Side-chain replacements in a minibinder against a helix-turn-helix protein

The target, a helix-turn-helix domain-containing protein from Betaproteobacteria: MARHKRSEHPIGGRFCAVPHKVLDCPAFASLSGAGTRLLLEVMRLYNGNNNGQIHVTLTALKKRGWNSNDTLSRARQELQDRRFIQMTRLPCLPRRGAWYGLTWRPLDYTPEMDLKPVDFVKDSFLLWDEKQND

The starting minibinder, 70 residues long: NDDGEYDSPEFDAFEYHDFLLRRAQRQPPSPRRDRIIAEIKGLKTAYKGGQITLRSYAENLQAKNEEISQ

In silico complex, binder last:
């Protein structure tokens, strides 16, 4: 049997694969509309080589309908609380933003990160429980 | 040349504010923790109300980071 060539995908162009383990979990069902939209934006910014270096800022999301810091801040907090993203570099004033990684992708570790690779908890959204909010 | 890495100085301060508040809230409940949380929230209110400058807001947030770490 011939093997499939993935470059001939019917959709065409680039796309974001979303595993059913993400879609089917209680953490995902609990996301607000803004939280769900932000998760899609973070997945769009993930390029296959930058997990743990993703900026979730108004600058990174300009011209994509994100105009309120308060709205972005709440959605970003929601994704962290549900453990879909994890902060990998602390913000530092005056000119250093935080970095984030998607918790179901391997961490693209660099020494600049403020964690050890073992502290990046794979699939931690599966452990989220509404009664045990962190 | 990390032009996408940060926002305006004001929004960078708000991101740092969110980070500090989260760190304080994760500490065990105590009167000290509750005071630090209230002070962090008060700094943002004072800044938005025009009572302190952005520079003062940023400096006070950095001082709160040190206080949380003790």
């Amino acid at each position: 049997m011939a093997r499939h060539k993935r470059s001939e995908h019917p959709i065409g162009g680039r796309f974001c694969a979303v595993p059913h383990k993400v879609l089917d979990c209680p953490a995902f069902a609990s996301l607000s509309g803004a939280g769900t939209r932000l998760l899609l934006e973070v997945m769009r910014l993930y390029n296959g080589n930058n997990n743990g270096q993703i900026h979730v800022t108004l600058t990174a999301l300009k011209k994509r309908g994100w105009n309120s810091n308060d709205t972005l801040s709440r959605a970003r907090q929601e994704l962290q609380d549900r453990r879909f993203i994890q902060m990998t570099r602390l913000p530092c004033l005056p000119r250093r933003g935080a970095w984030y990684g998607l918790t179901w992708r391997p961490l693209d570790y660099t020494p600049e990160m403020d964690l050890k690779p073992v502290d990046f908890v794979k699939d931690s959204f599966l452990l989220w429980d509404e009664k045990q909010n962190d | 040349n990390d032009d996408g890495e940060y926002d305006s100085p004001e929004f960078d301060a708000f991101e740092y504010h969110d980070f500090l508040l989260r760190r304080a809230q994760r500490q065990p409940p105590s009167p000290r923790r509750d005071r630090i949380i209230a002070e962090i929230k008060g700094l943002k209110t004072a800044y938005k109300g025009g009572q302190i400058t952005l520079r003062s807001y940023a400096e006070n947030l950095q001082a709160k980071n040190e206080e949380i770490s003790q």

The site combined target helices bearing N69, S73, R76 and D81 with a strand residue, M87, and a loop running from L90 to A98. The binder met it mainly through helix 1. Binder F11 rested on target L58, F14 on target N69, and Y16 and F19 on the nonpolar stretch from target M87 to L93. Binder D18 and R22 formed salt bridges with target R76 and D81, respectively.

All structures and outcomes here were computed, so experiments might tell a different story. Each variant was built on the reference, the best design up to that point, and its replacements were kept only if it improved on that design.

D7G/F19Y/R22Y/K44R lowered predicted affinity sharply. The variant had no reliable placement on the target, so its contacts could not be read. Binder R22Y gave up the charge that paired with target D81, and F19Y brought a hydroxyl to target M87, L90 and P91, but no single replacement could be blamed.

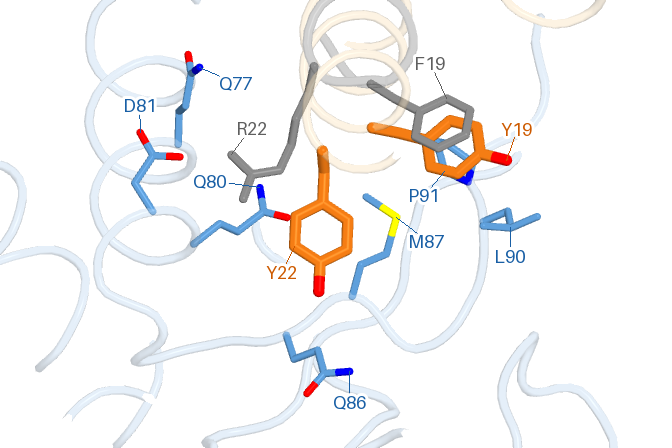
F19Y and R22Y near target Q80, D81, M87, L90 and P91, with old side chains in gray, new ones in orange and target residues in blue. Only one of the repeated predictions is pictured each time, with dashes for its possible hydrogen bonds; the text follows the consensus of the predictions, so the two can differ.

D7G/D12R/F19Y/L20V was a poorer predicted binder, and its position on the target was uncertain. Binder D7 and D12 had only grazed the target, and L20 had no lasting contact. Glycine adds flexibility and valine suits helices less well than leucine, so backbone effects were possible, though the contacts did not settle the cause.

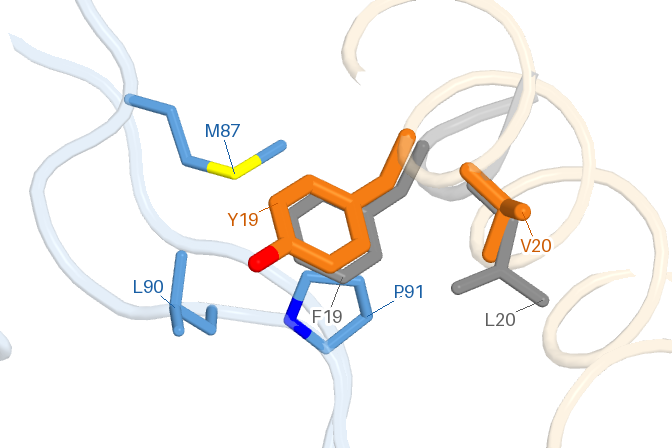
F19Y and L20V, with target M87, L90 and P91.

D12M/E15R was far inferior by the score. Binder E15 had lain loosely among target T57, R76, P91, G97, A98 and Y100. An arginine there may have been repelled by target R76, but no dependable complex emerged, and the methionine's share was unknown.

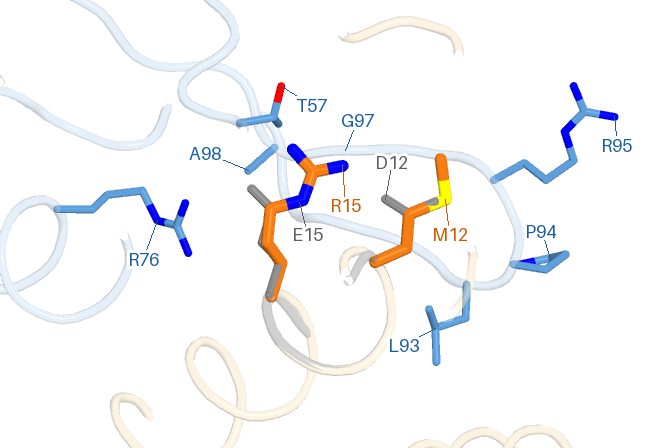
E15R and D12M overlaid on the reference pose, with target T57, R76, R95 and A98.

With E15I alone, predicted affinity fell steeply and the binder had no well-defined pose. Isoleucine is shorter than glutamate, branched and uncharged. In this starting arrangement, it may have forfeited an attraction to target R76 without packing well enough to compensate.

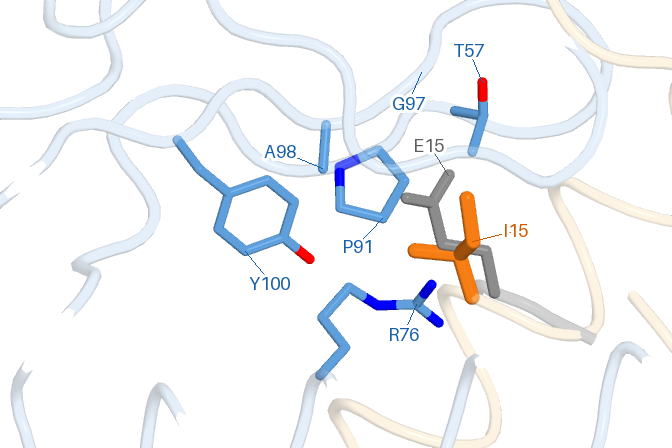
E15I among target T57, R76, P91, A98 and Y100.

G4D/Y6T left predicted affinity about level and was not kept. Both positions lay in the binder's N-terminal loop, where position 4 stayed clear of the target. Binder T6 made a backbone hydrogen bond to target R95, which Y6 had only brushed, and binder D12 settled against target T57. These added contacts brought no evident benefit.

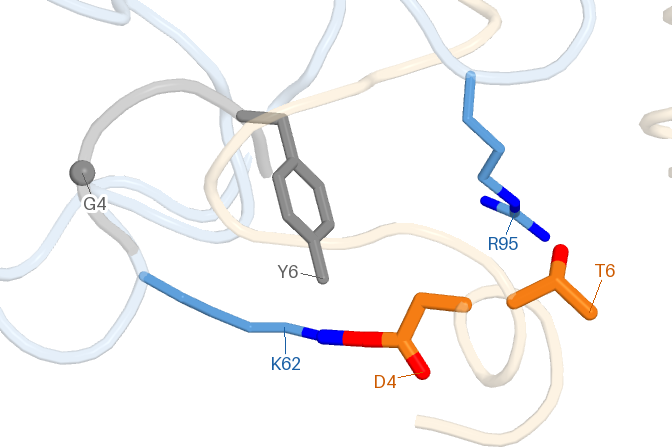
Y6T and G4D near target K62 and R95, with the old binder overlaid on the new pose.

F11N/F14T made a much poorer predicted binder, with no trustworthy pose. Two helix 1 rings, binder F11 on target L58 and F14 on target N69, gave way to small polar groups. Lost packing was a plausible cause, as was the weak helix preference of asparagine and threonine, but the two positions could not be separated.

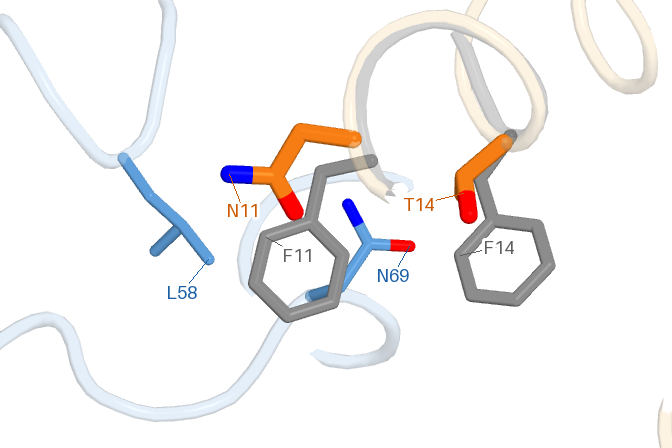
F11N and F14T overlaid on the reference pose, beside target L58 and N69.

For E5G/E15W/F19K, predicted affinity dropped a long way. Binder E5 had scarcely reached target R95, whereas F19 had covered target M87, L90 and P91. Lysine is an awkward partner for such a nonpolar patch, and tryptophan may have been too bulky at position 15. Without a credible complex, both ideas remained conjecture.

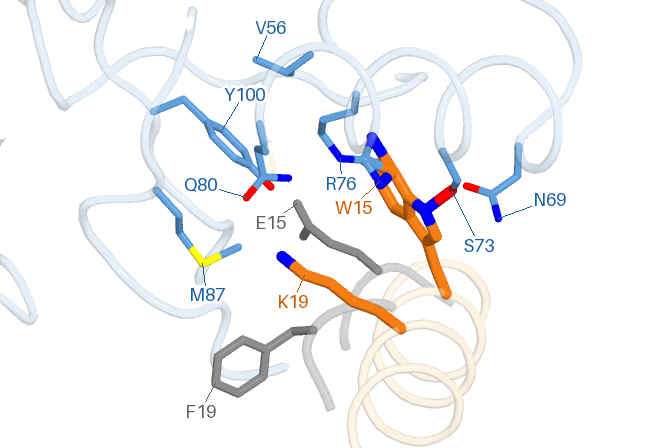
E15W and F19K, with target V56, R76, Q80, M87 and Y100.

F11Y/D18S was inferior by the score and could not be placed reliably. Binder D18 had hydrogen-bonded to target S73 and paired with target R76. Serine can hydrogen-bond but cannot supply that charge, which may have mattered, although the new hydroxyl near target L58 could also have contributed.

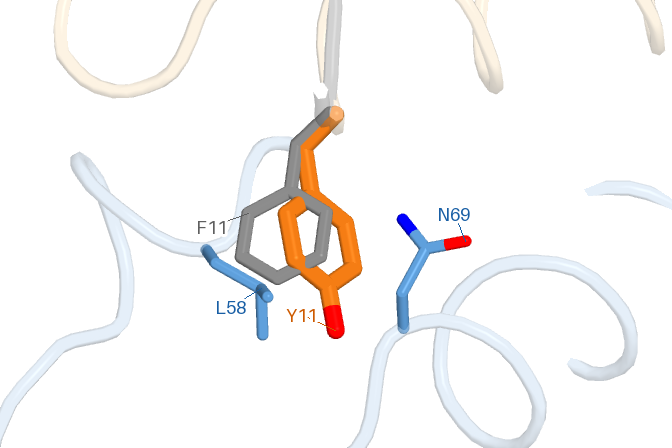
F11Y overlaid on the reference pose, next to target L58 and N69.

F11D/K44R raised predicted affinity and became the reference. The pose shifted. Where binder F11 had leaned on target L58, D11 packed against target T57 and hydrogen-bonded to target T59, including its backbone. A short carboxylate is well suited to accepting such bonds at the start of a helix. Binder P9 and D12 also gained packing on target R95, and binder L61 on target L93. In helix 2, R44 merely brushed target S73, as K44 had brushed target D70. The contacts pointed toward D11, but it was not tested alone.

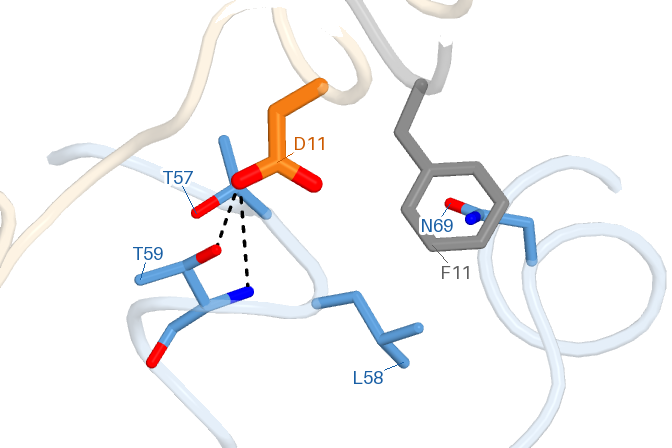
F11D with target T57, L58, T59 and N69.

S8I/E15D/F19E was a poorer predicted binder and adopted a different pose. In the reference, binder E15 hydrogen-bonded to the backbone of target A98, while D15 instead met target Q77 and Q80. Binder E19 bonded to target Q86, leaving the nonpolar patch, and I8 moved from the edge of the site onto target L90 and P91. The new polar contacts apparently did not repay the loss of the old arrangement.

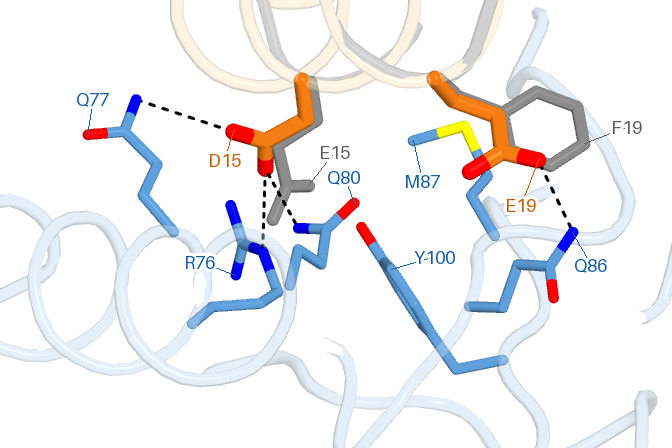
E15D and F19E near target R76, Q77, Q80, Q86 and M87, with the old binder overlaid on the new pose.

S8D/E15Y/F19I sent predicted affinity far down and left the pose unresolved. Binder S8 had been peripheral, but the other replacements removed the carboxylate bonded to target A98 and the ring over target M87, L90 and P91. Isoleucine kept position 19 nonpolar, though perhaps without the reach of a ring.

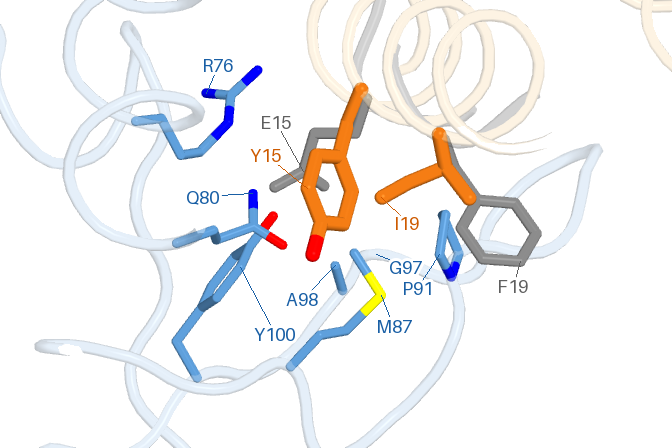
E15Y and F19I overlaid on the reference pose, with target R76, M87, P91, A98 and Y100.

D12E was far inferior by the score. Binder D12 had packed on target R95 and formed a salt bridge with it. Glutamate kept the charge and added only a methylene, yet no convincing complex remained. The contacts did not explain so large an effect, but preserving charge was clearly not enough.

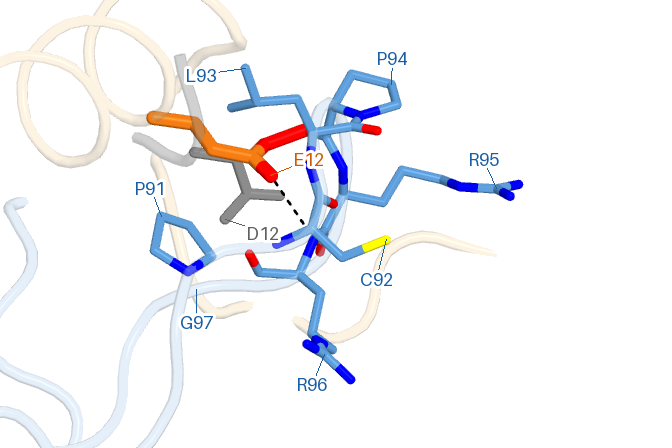
D12E beside the target loop from P91 to G97.

With D12R, predicted affinity rose, and this variant became the reference. The salt bridge to target R95 disappeared, but binder R12 lay along target R95, R96 and G97 and hydrogen-bonded to the backbone of target P94. Binder K48 gained packing on target D70, while binder P9 left target R95. Arginine's long chain and hydrogen-bond donors probably fitted this loop well enough to outweigh the nearby positive charges. The same replacement had belonged to an inferior variant earlier, with other partners and before the pose shifted.

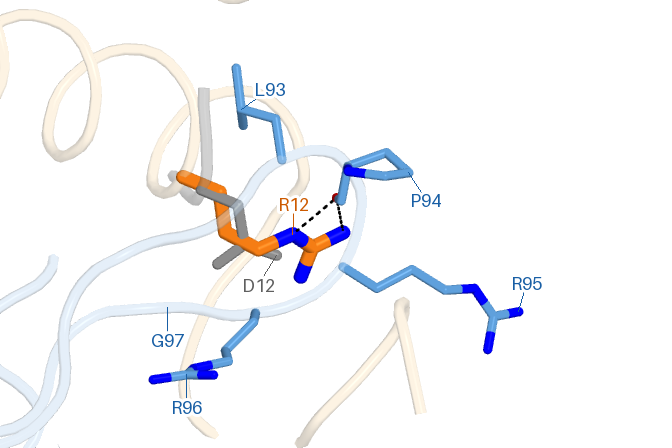
D12R with target L93, P94, R95, R96 and G97.

E15I/F19Y/R22Y was a better predicted binder and was carried forward. Binder I15 traded the hydrogen bond to target A98 for packing on target R76 and P91, and Y19 kept the ring contacts with target M87, L90 and P91. Binder Y22 made no stable contact, so the salt bridge to target D81 vanished, as did one between binder R44 and target D70. Elsewhere, binder D3 paired with target R89 and binder D11 packed on target L58. All three replacements had appeared in inferior variants, E15I on its own. The changed surroundings may have let isoleucine fit, though none of the three could be credited individually.

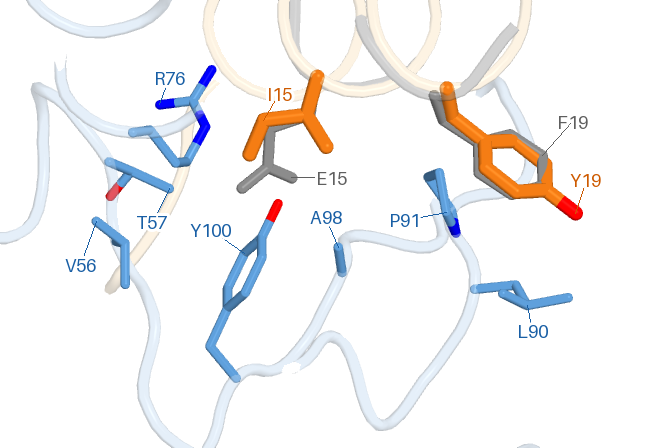
E15I and F19Y among target T57, R76, L90, P91, A98 and Y100.

H17F lowered predicted affinity. Neither histidine nor phenylalanine at this helix 1 position held a contact with the target, so the effect was presumably indirect. Binder E10 and D11 lost their hydrogen bonds to target N69, and D11 left target L58. Gains elsewhere, including binder Y6 on target A60 and the restored bridge from binder R44 to target D70, seemed not to compensate.

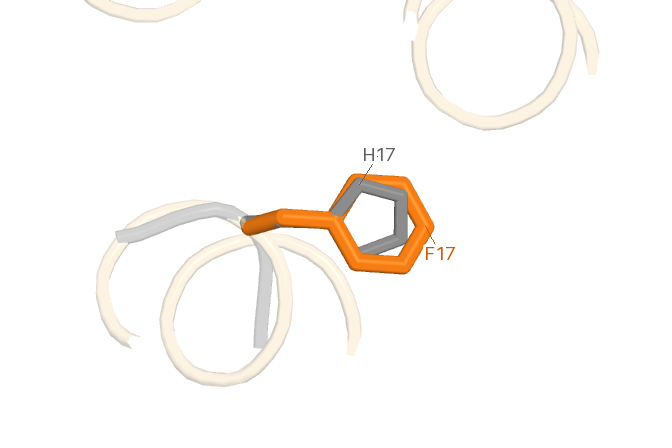
H17F, with no target residue close enough to be drawn.

S69D made essentially no difference to predicted affinity, and the reference stood. This binder position, at the end of helix 3, was away from the target with either side chain, so the added charge had no evident partner.

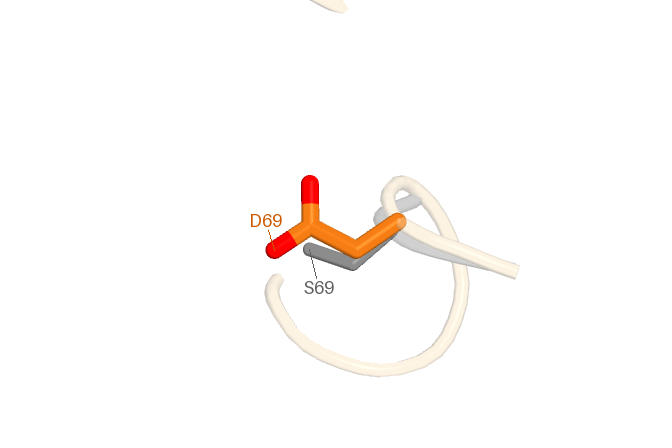
Binder S69D, with no target residue near enough to show.

H17F/Q25K/Y57F/A58R was superior by the score and became the reference. In helix 3, binder A58 had hardly reached target L93, whereas the longer R58 packed on target L93 and P94. Binder F17 brushed target S73 and Q77, and K25 and F57 stayed out of contact. Binder I15 added packing on target A98 and Y100, and binder D18 bonded to target Q77, while binder Y16 and L61 left target C92 and L93, respectively. Since H17F alone had been unfavorable, the reach of R58 was a likely contributor, though it was never isolated.

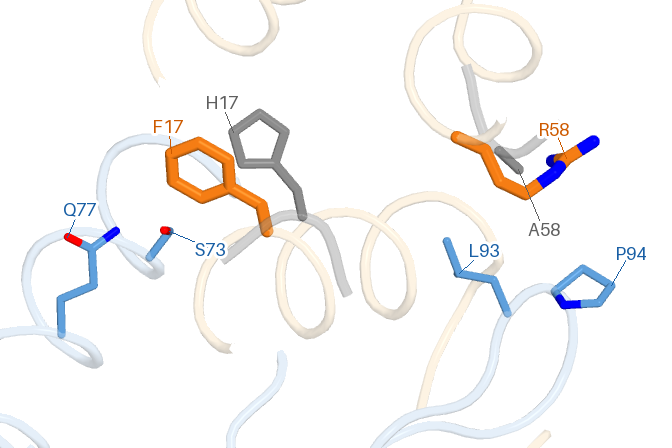
A58R and H17F, with target S73, Q77, L93 and P94.

Under Y6H/D7P/F17A/R33D, predicted affinity fell heavily. Binder Y6 had packed on target H55 and made a backbone hydrogen bond to target T57, against which binder D7 also rested. Now H6 sat on target T59 and P7 on target H55, suggesting that proline or the smaller ring had rearranged the loop. Binder A17 and D33 lost the faint contacts of their predecessors. Despite some new packing elsewhere, binder E10 and D11 again lost their bonds to target N69, and D11 its contact with target L58.

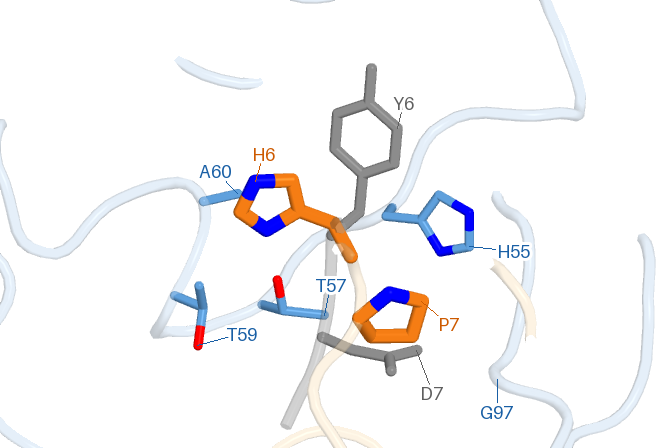
Y6H and D7P near target H55, T57, T59, A60 and G97.

D3H/F14L gave a poorer predicted binder. Binder position 3 had no persistent contact before or after. Binder F14 had spanned target N69 and D70, but L14 reached only N69. Binder D11 gained a bond to the backbone of target L58 but no longer packed on it, and the bonds from binder E10 and D11 to target N69 were lost. The broader ring may have helped to seat this end of the helix.

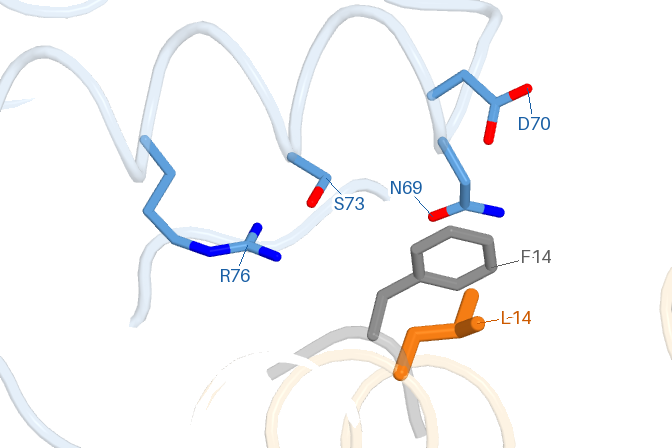
F14L beside target N69, D70, S73 and R76.

The best design overall carried F11D/D12R/E15I/H17F/F19Y/R22Y/Q25K/K44R/Y57F/A58R. It was a far better predicted binder than the start, with a confidently modelled interface.

Its sequence: NDDGEYDSPEDRAFIYFDYLLYRAKRQPPSPRRDRIIAEIKGLRTAYKGGQITLRSFRENLQAKNEEISQ

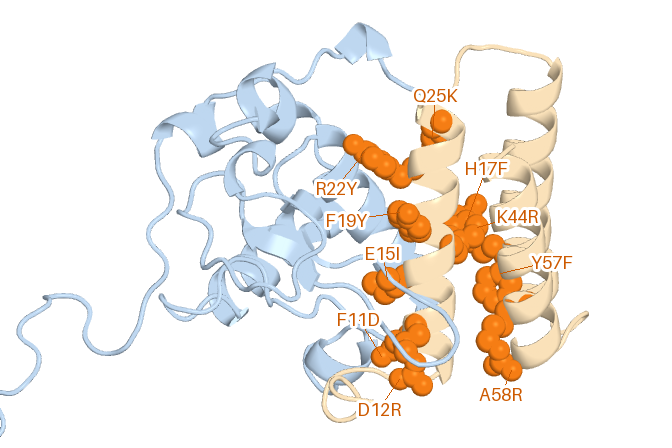
The whole final complex, with the target in pale blue, the binder in pale orange and the side chains that differ from the start as orange spheres.

For this target, the predictions favored an interface carried by binder helix 1, with polar anchors around a nonpolar center. Position 11 suited a short carboxylate bonded to target T59 and N69, supported by binder E10. Position 12 suited arginine along target P94 to G97, and position 18 an aspartate facing target S73, R76 and Q77. Rings at 14, 16 and 19 covered target N69 and D70, P91 and L93, and the M87 patch, respectively. Isoleucine at 15 fitted between target R76, P91, A98 and Y100, but was favored only alongside other replacements. At the edges, binder Y6 and D7 lay against target H55 and T57, R44 and K48 paired with target D70 despite nearby target R74, and R58 and Q62 rested on target L93.

The predictions argued against glutamate at 12 and, less firmly because the replacements came in groups, against losing the rings at 14 and 19, removing the charge at 18, or reshaping the loop at 6 and 7. They also favored keeping the hydrogen bonds to target N69, whose loss repeatedly accompanied lower predicted affinity.